Fitting a minibinder to a charged helical surface

How does a small protein hold on to a surface where leucines and alanines lie among glutamates and arginines? Nonpolar groups gain from being covered, but burying a charge costs energy unless a partner replaces the water it loses. That is the problem posed by our target, a four-helix bundle protein from unclassified Opitutae, shown as a sequence that may be just one domain.

Here is the target: MESPRLNTFVTWQRSVQLAAEILKLAQTAQGGAQRCLEAIAEEAIQRAASLGDSYLNMETGFELWSLNDGRALALYTRLKAAEISGLLPEREARRLLGLFEEVERMMENYLRAQAKAEAAQGPQARSAWKPTAQDEFKRLSESKAPRPRREA

And here is our starting design, a three-helix minibinder of 90 residues: GLDFRTYQEMVETLKEAFRIVRQLRRKKNKTEEDREILRQFYKILDEFREELEDIEDDEDFDDDDFVGRRLKNLKYYIDVMLNRLARLLQ

Modelled complex:
């Protein structure tokens, strides 16, 4: 009775729904099309599992989004490839991409809520602070921090 | 637009900043080297934010499209992290 938290996490529920819809389509496909749809469903399942794991570990909205960003891109790419190749008819591709977009918008809402709360507590700190020339010189001479972009 | 390699560099830099901020927020007494690292991340992320704003002013972040929204999300993440860095540097 203590672990129904995932069934109140709408973002996770929608991501699972997306995976289930892909699996349903795979059940009516044959041969290579079935294998391709099953692979896409596996990617959707892995994304949903990652979202659930992040939520159960009580990670913040933008931690949740940033940790899952690569899986979201991979799934999006597979859905678009299936749409362009004709593996998914246009109506089904639009429906699945709509579910995908709902998950992404829910993730963005977590981010926006976190950013809004953070801004209410610290905008003056950012406006008052600036780096010094000494900070930049030490970074260049030591090369211990991430490299800045060198593009003009 | 923003090319894929540049996007990846921004994301990886932001993730590293998040990790470092999480570590240093727990630390009772920050050293000068700790503060130097925070300042370097602030400078780099502020430059990234300006680049994203320039791109957004020129075109191209489509709120209705997944790719455009990734760029908006990246800008929001950077803004959040800049505020956290500034608070730690006070």
């Amino acid at each position: 009775m203590e672990s129904p938290r995932l069934n109140t996490f709408v973002t996770w529920q929608r991501s699972v729904q997306l995976a289930a819809e892909i699996l349903k389509l795979a059940q009516t496909a044959q041969g290579g099309a079935q294998r391709c749809l099953e692979a896409i469903a596996e990617e959707a399942i892995q994304r949903a599992a990652s979202l659930g794991d992040s939520y159960l570990n009580m990670e913040t909205g933008f931690e949740l989004w940033s940790l899952n960003d690569g899986r979201a891109l991979a799934l999006y790419t597979r859905l678009k490839a299936a749409e362009i190749s004709g593996l998914l008819p246009e109506r089904e591709a639009r429906r699945l991409l709509g579910l995908f977009e709902e998950v992404e918008r829910m993730m963005e809402n977590y981010l926006r809520a976190q950013a809004k709360a953070e801004a209410a507590q610290g905008p003056q700190a950012r406006s008052a602070w600036k780096p010094t020339a000494q900070d930049e010189f030490k970074r260049l001479s030591e090369s211990k921090a991430p490299r800045p972009r060198r593009e003009a | 637009g923003l090319d894929f390699r540049t996007y990846q560099e921004m994301v990886e830099t932001l993730k590293e900043a998040f990790r470092i901020v999480r570590q240093l927020r727990r630390k009772k007494n920050k050293t000068e080297e700790d503060r130097e690292i925070l300042r370097q991340f602030y400078k780099i992320l502020d430059e990234f934010r300006e680049e994203l704003e320039d791109i957004e002013d020129d075109e191209d972040f489509d709120d209705d499209d997944f790719v455009g929204r990734r760029l908006k999300n990246l800008k929001y993440y950077i803004d959040v992290m800049l505020n956290r860095l500034a608070r730690l540097l006070q």

Every structure and binding outcome here is a computational estimate, and none has been measured. Each mutant is built from the working design, the best so far, and compared with it. All swaps are in the binder.

1. We begin with R19K, Y77V and V80I, which together are predicted to strengthen binding greatly. Binder V77 gives up the tyrosine's hydrogen bond to the backbone of target F62 but still nestles against F62, W65 and L111. Binder I80 extends the valine's reach from target E118 to Q114 and A115, while position 19 stays out of contact. The binder shifts, and its K72 pairs with target E108. Branched nonpolar side chains plausibly fit this patch better, though we cannot divide the credit. All three swaps enter the working design.

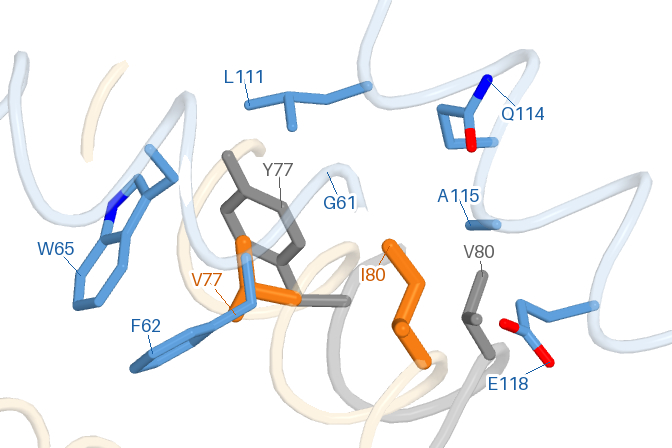
Y77V and V80I near target F62, W65, L111, Q114, A115 and E118, with old side chains gray, new ones orange and target residues blue. These views use one predicted model apiece and draw its polar contacts as dashes; only those that persist from model to model count as bonds in the text.

2. Next come Y76M and R87Y, predicted to destabilize the complex severely. At binder position 76, methionine keeps target L111, R112 and A115 but loses E108. At position 87, tyrosine trades a salt bridge with target E118 for contact with A125. Losing either the broad ring or the charge pair could be responsible, and we keep neither swap.

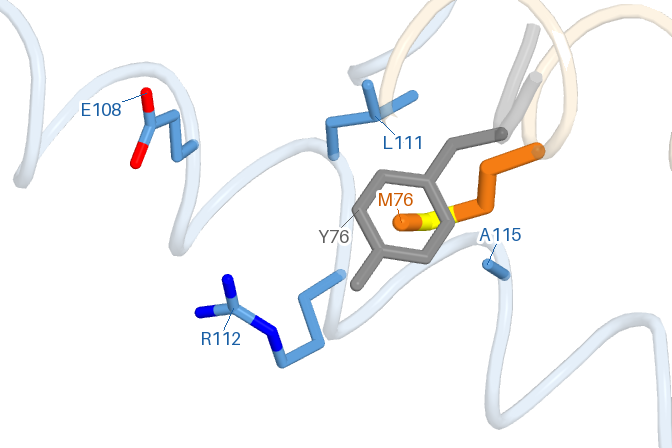
Y76M beside target E108, L111, R112 and A115.

3. With I44K, Y76R and V77D, binding is predicted to weaken sharply. Binder R76 brings a positive charge close to target R112. Binder D77 leaves the hydrophobic patch of target F62, W65 and L111 and hydrogen bonds to S66 and the nearby backbone, while position 44 loses a faint touch on target R147. The new hydrogen bonds apparently cannot offset repulsion and lost nonpolar contact.

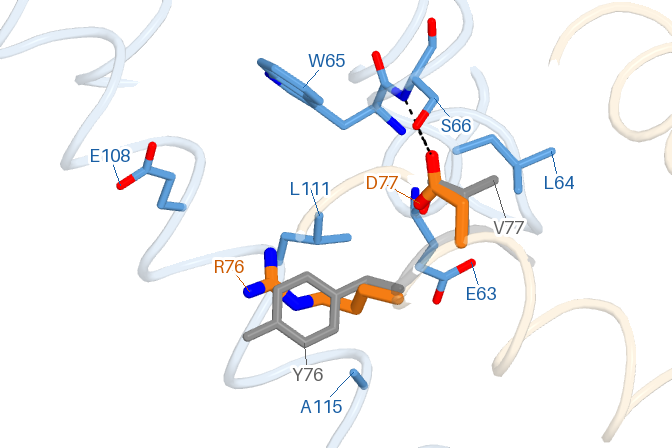
Y76R and V77D among target E63, L64, W65, S66, E108, L111 and A115.

4. The combination of V11Y, T13S and K15I is predicted to be deleterious. Binder V11 rests on target W65, whereas the bulkier tyrosine meets L67 and N68 as the binder shifts. Binder S13 only grazes target P146, and position 15 loses its marginal contact with target F62. The ring may disturb the seating of the first helix, but it is not tested alone.

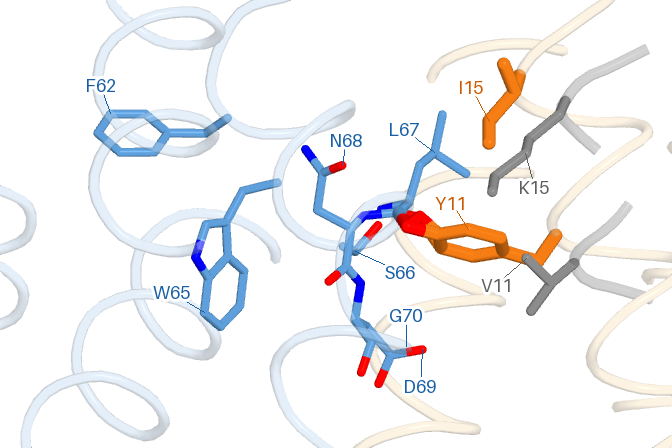
V11Y and K15I near target F62, W65, L67 and N68.

5. Now take T13I and N83A, a pair predicted to be neutral. Position 13 makes no lasting contact either way. At binder position 83, alanine keeps target E118 and lets go of A119, while binder R22 forms a salt bridge with target E63. The asparagine seems dispensable, but with no clear gain we leave it in place.

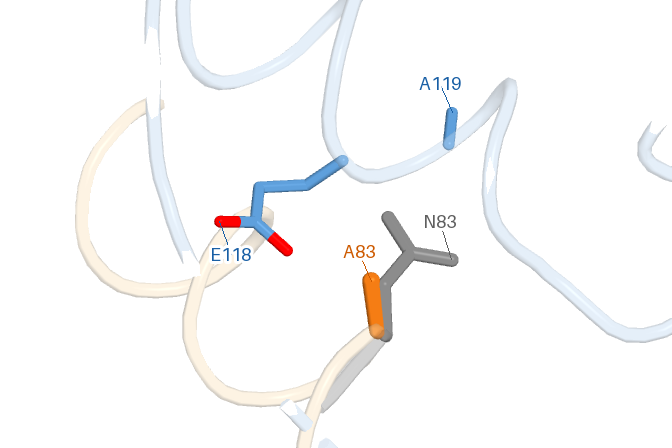
N83A by target E118 and A119, with the old binder superimposed on the new pose.

6. K19N with F66M is predicted to leave binding essentially unchanged. Position 19 remains off the interface. Binder M66 covers target A72, L73 and F100, much as the phenylalanine does, and misses only target Y76. A flexible hydrophobic chain can apparently stand in for the ring.

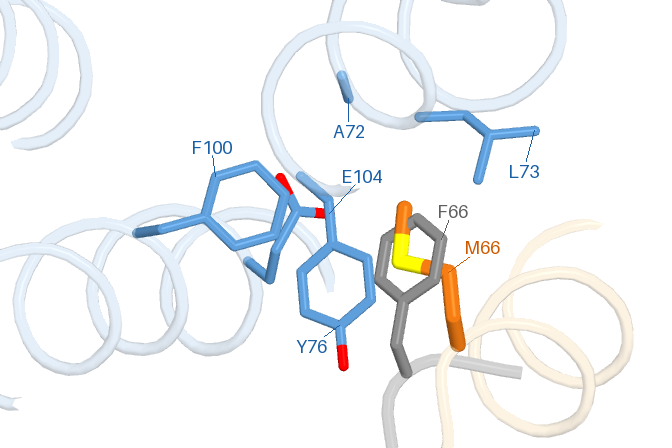
F66M facing target A72, L73, Y76, F100 and E104.

7. Combining Y42E with F66M is predicted to weaken binding drastically. Binder Y42 lies against target F137, but glutamate finds no stable partner. The binder adopts a different pose, in which its M66 reaches only target L73. Since F66M is tolerated in the previous mutant, suspicion falls on Y42E.

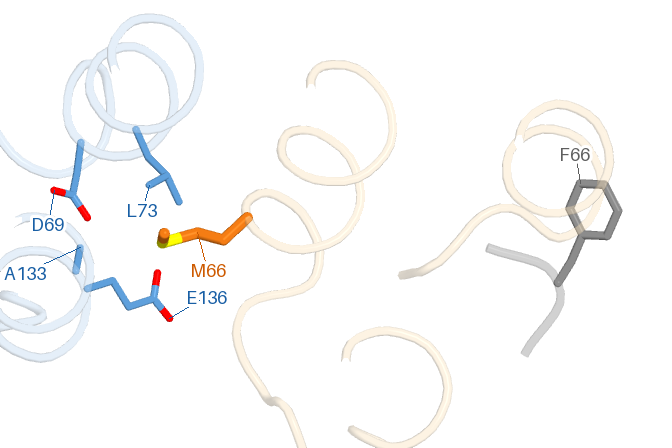
F66M with target D69, L73, A133 and E136, the old binder overlaid on the new pose.

8. Y42K and F66Y together are predicted to destabilize the complex. Binder K42 also loses target F137. Binder Y66 gives up target A72 but keeps L73, Y76 and F100 and adds E104. With either charge at position 42 faring poorly, the missing aromatic ring is a likely cause.

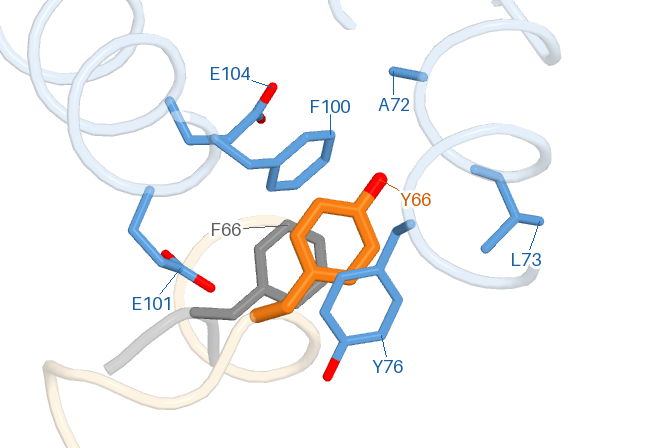
F66Y among target A72, L73, Y76, F100, E101 and E104.

9. For L74I and N83R, the predicted effect is deleterious. Binder position 74 still meets target W65, and position 83 still meets target E118 and A119, although the arginine makes no salt bridge with that glutamate. The pose shifts, but these contacts do not explain the loss.

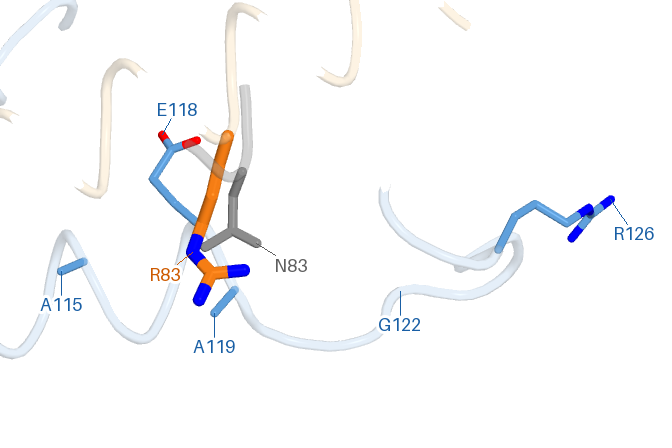
N83R near target A115, E118, A119, G122 and R126.

10. We turn to K15E and F18Y, which are predicted to stabilize the complex. Binder K15 only brushes target F62, whereas glutamate leans on L64 and hydrogen bonds to N68. Binder F18 touches target F62 and E63, whereas tyrosine lies along T60, E63 and L64 and hydrogen bonds to E63. Binder R84 also gains a salt bridge to target E63 as the pose adjusts. Each new side chain combines close fit with a polar partner, which may explain their joint benefit. Both join the working design.

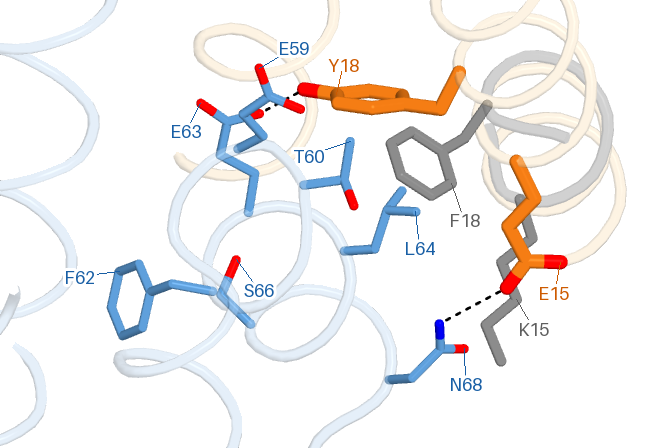
F18Y and K15E alongside target E59, T60, F62, E63, L64, S66 and N68.

11. E9R, D65P and F66L are predicted to be neutral as a set. Positions 9 and 65 have no persistent target contact before or after. At binder position 66, leucine exchanges target A72 and L73 for Y76 and F100, suggesting that this hydrophobic patch can be covered in several ways. The working design stays as it is.

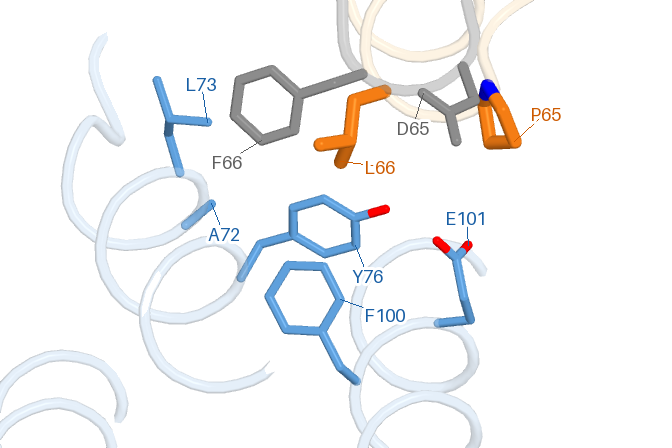
F66L and D65P near target A72, L73, Y76, F100 and E101.

12. Little change in binding is predicted for R26K, I55V and R69H. The first two sit away from the target. Binder R69 forms salt bridges with target E101 and E108, and histidine hydrogen bonds to the same glutamates. A hydrogen bond donor may be enough here, even without a full charge.

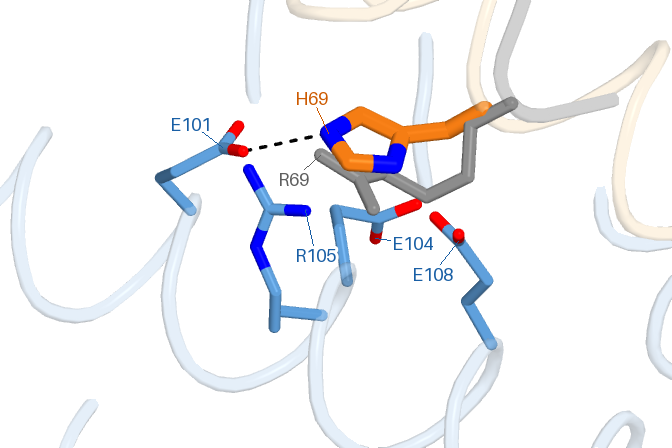
R69H beside target E101, E104, R105 and E108.

13. The mutant with Y42D, R49W and V77H is predicted to be strongly deleterious. No reliable binding arrangement emerges, so we can only discuss the old contacts. In the working design, binder Y42 now rests on target R126 and W129, and binder V77 on target E63, L67 and L111. Putting polar residues at both sites probably outweighs any relief from removing binder R49's charge near target R126.

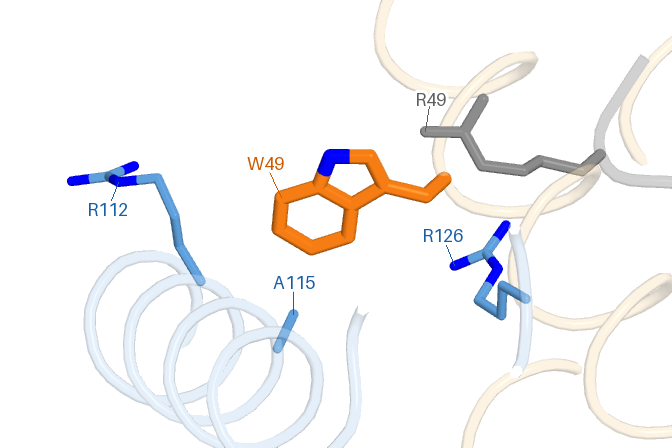
R49W near target R112, A115 and R126, with the mutant superimposed on the earlier design's pose.

14. D34E and M81V are predicted to neither strengthen nor weaken binding appreciably. Neither position engages the target, before or after. The salt bridge from binder R84 to target E63 disappears without evident cost, so it is probably not essential.

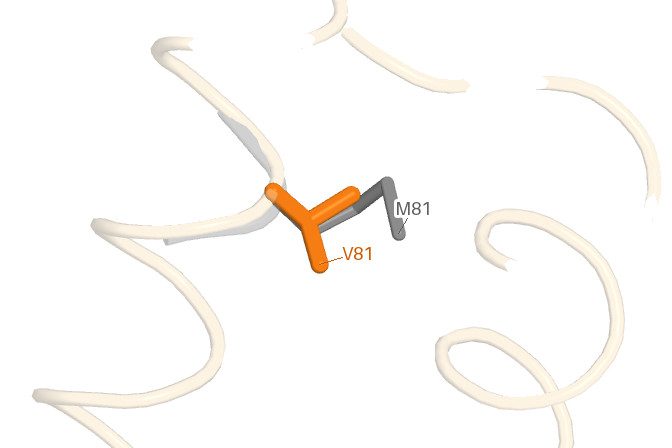
M81V, with no target residue near enough to be drawn.

15. Introducing D3N, Y7H and L82F is predicted to weaken binding. Binder Y7 hydrogen bonds to the backbone of target L67, which the shorter histidine scarcely reaches. Binder L82 sits against target R126, whereas phenylalanine only skims W129. Position 3 stays clear, but the shift brings binder R70 near target R47, a like charge. Any of these interface changes could contribute.

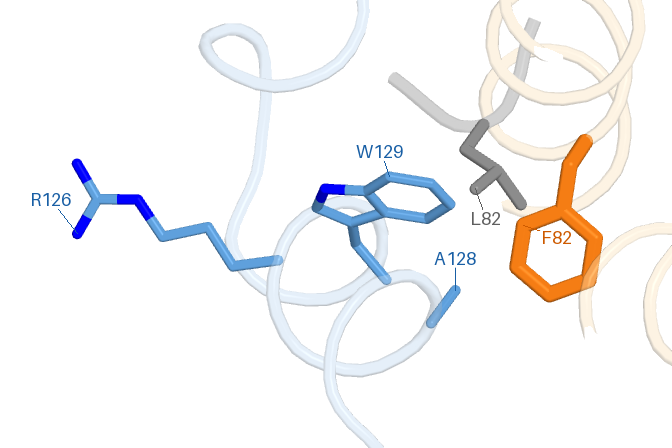
L82F next to target R126, A128 and W129.

16. The swaps F48D, F66Y and R84I are predicted to be neutral overall. Binder D48, at a previously idle position, forms a salt bridge with target R150. Binder Y66 leaves target A72, adds Y76, F100 and E104, and hydrogen bonds to the backbone of L73. Binder I84 still touches target E118 but forfeits the salt bridges to it and E63, and the first helix changes partners. Gains and losses may cancel, and nothing is carried forward.

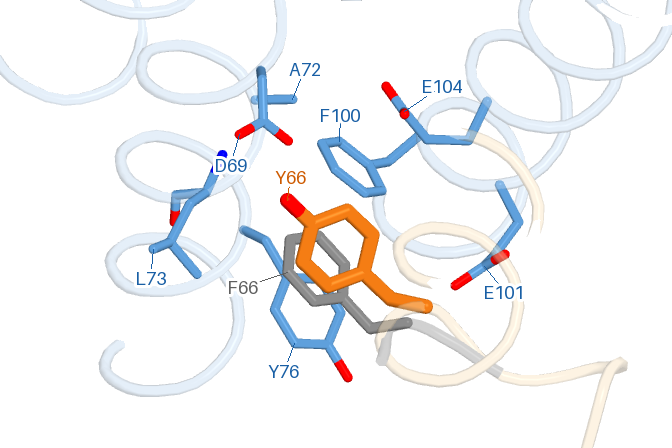
F66Y near target D69, A72, L73, Y76, F100, E101 and E104, with the old binder overlaid on the new pose.

The best design overall is therefore mutant 10, carrying K15E, F18Y, R19K, Y77V and V80I. Its interface is modelled with confidence, and it is predicted to bind far more strongly than the starting design.

Here is its sequence: GLDFRTYQEMVETLEEAYKIVRQLRRKKNKTEEDREILRQFYKILDEFREELEDIEDDEDFDDDDFVGRRLKNLKYVIDIMLNRLARLLQ

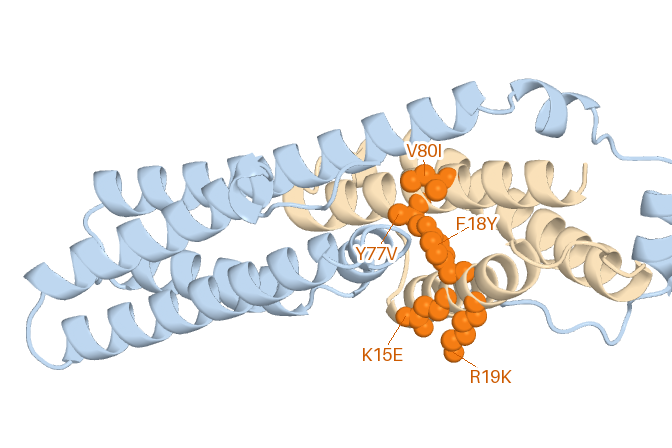
The whole final complex, with the target pale blue, the binder pale orange and side chains that differ from the start as orange spheres.

So what does this target want? Remembering that these swaps come in groups, the predictions favor a nonpolar center on the binder's third helix: compact V77 against target L67 and L111, I80 against Q114 and A115, and a broad Y76 across L111, R112 and A115. On the first helix they favor side chains that both fit and hydrogen bond, with Y7 reaching the backbone of target L67, E15 reaching N68 and Y18 reaching E63. They also favor keeping binder Y42 and L82 against target R126, and binder R87 paired with target E118.

There is more freedom at binder position 66, where several large, mostly nonpolar side chains are tolerated, and at 69, where arginine or histidine can serve the target's glutamates. The predictions argue against a charge at binder position 42, aspartate or histidine at 77, and replacing Y76, whether by methionine or by an arginine next to target R112. More tentatively, they discourage extra bulk at 11, 82 and 83.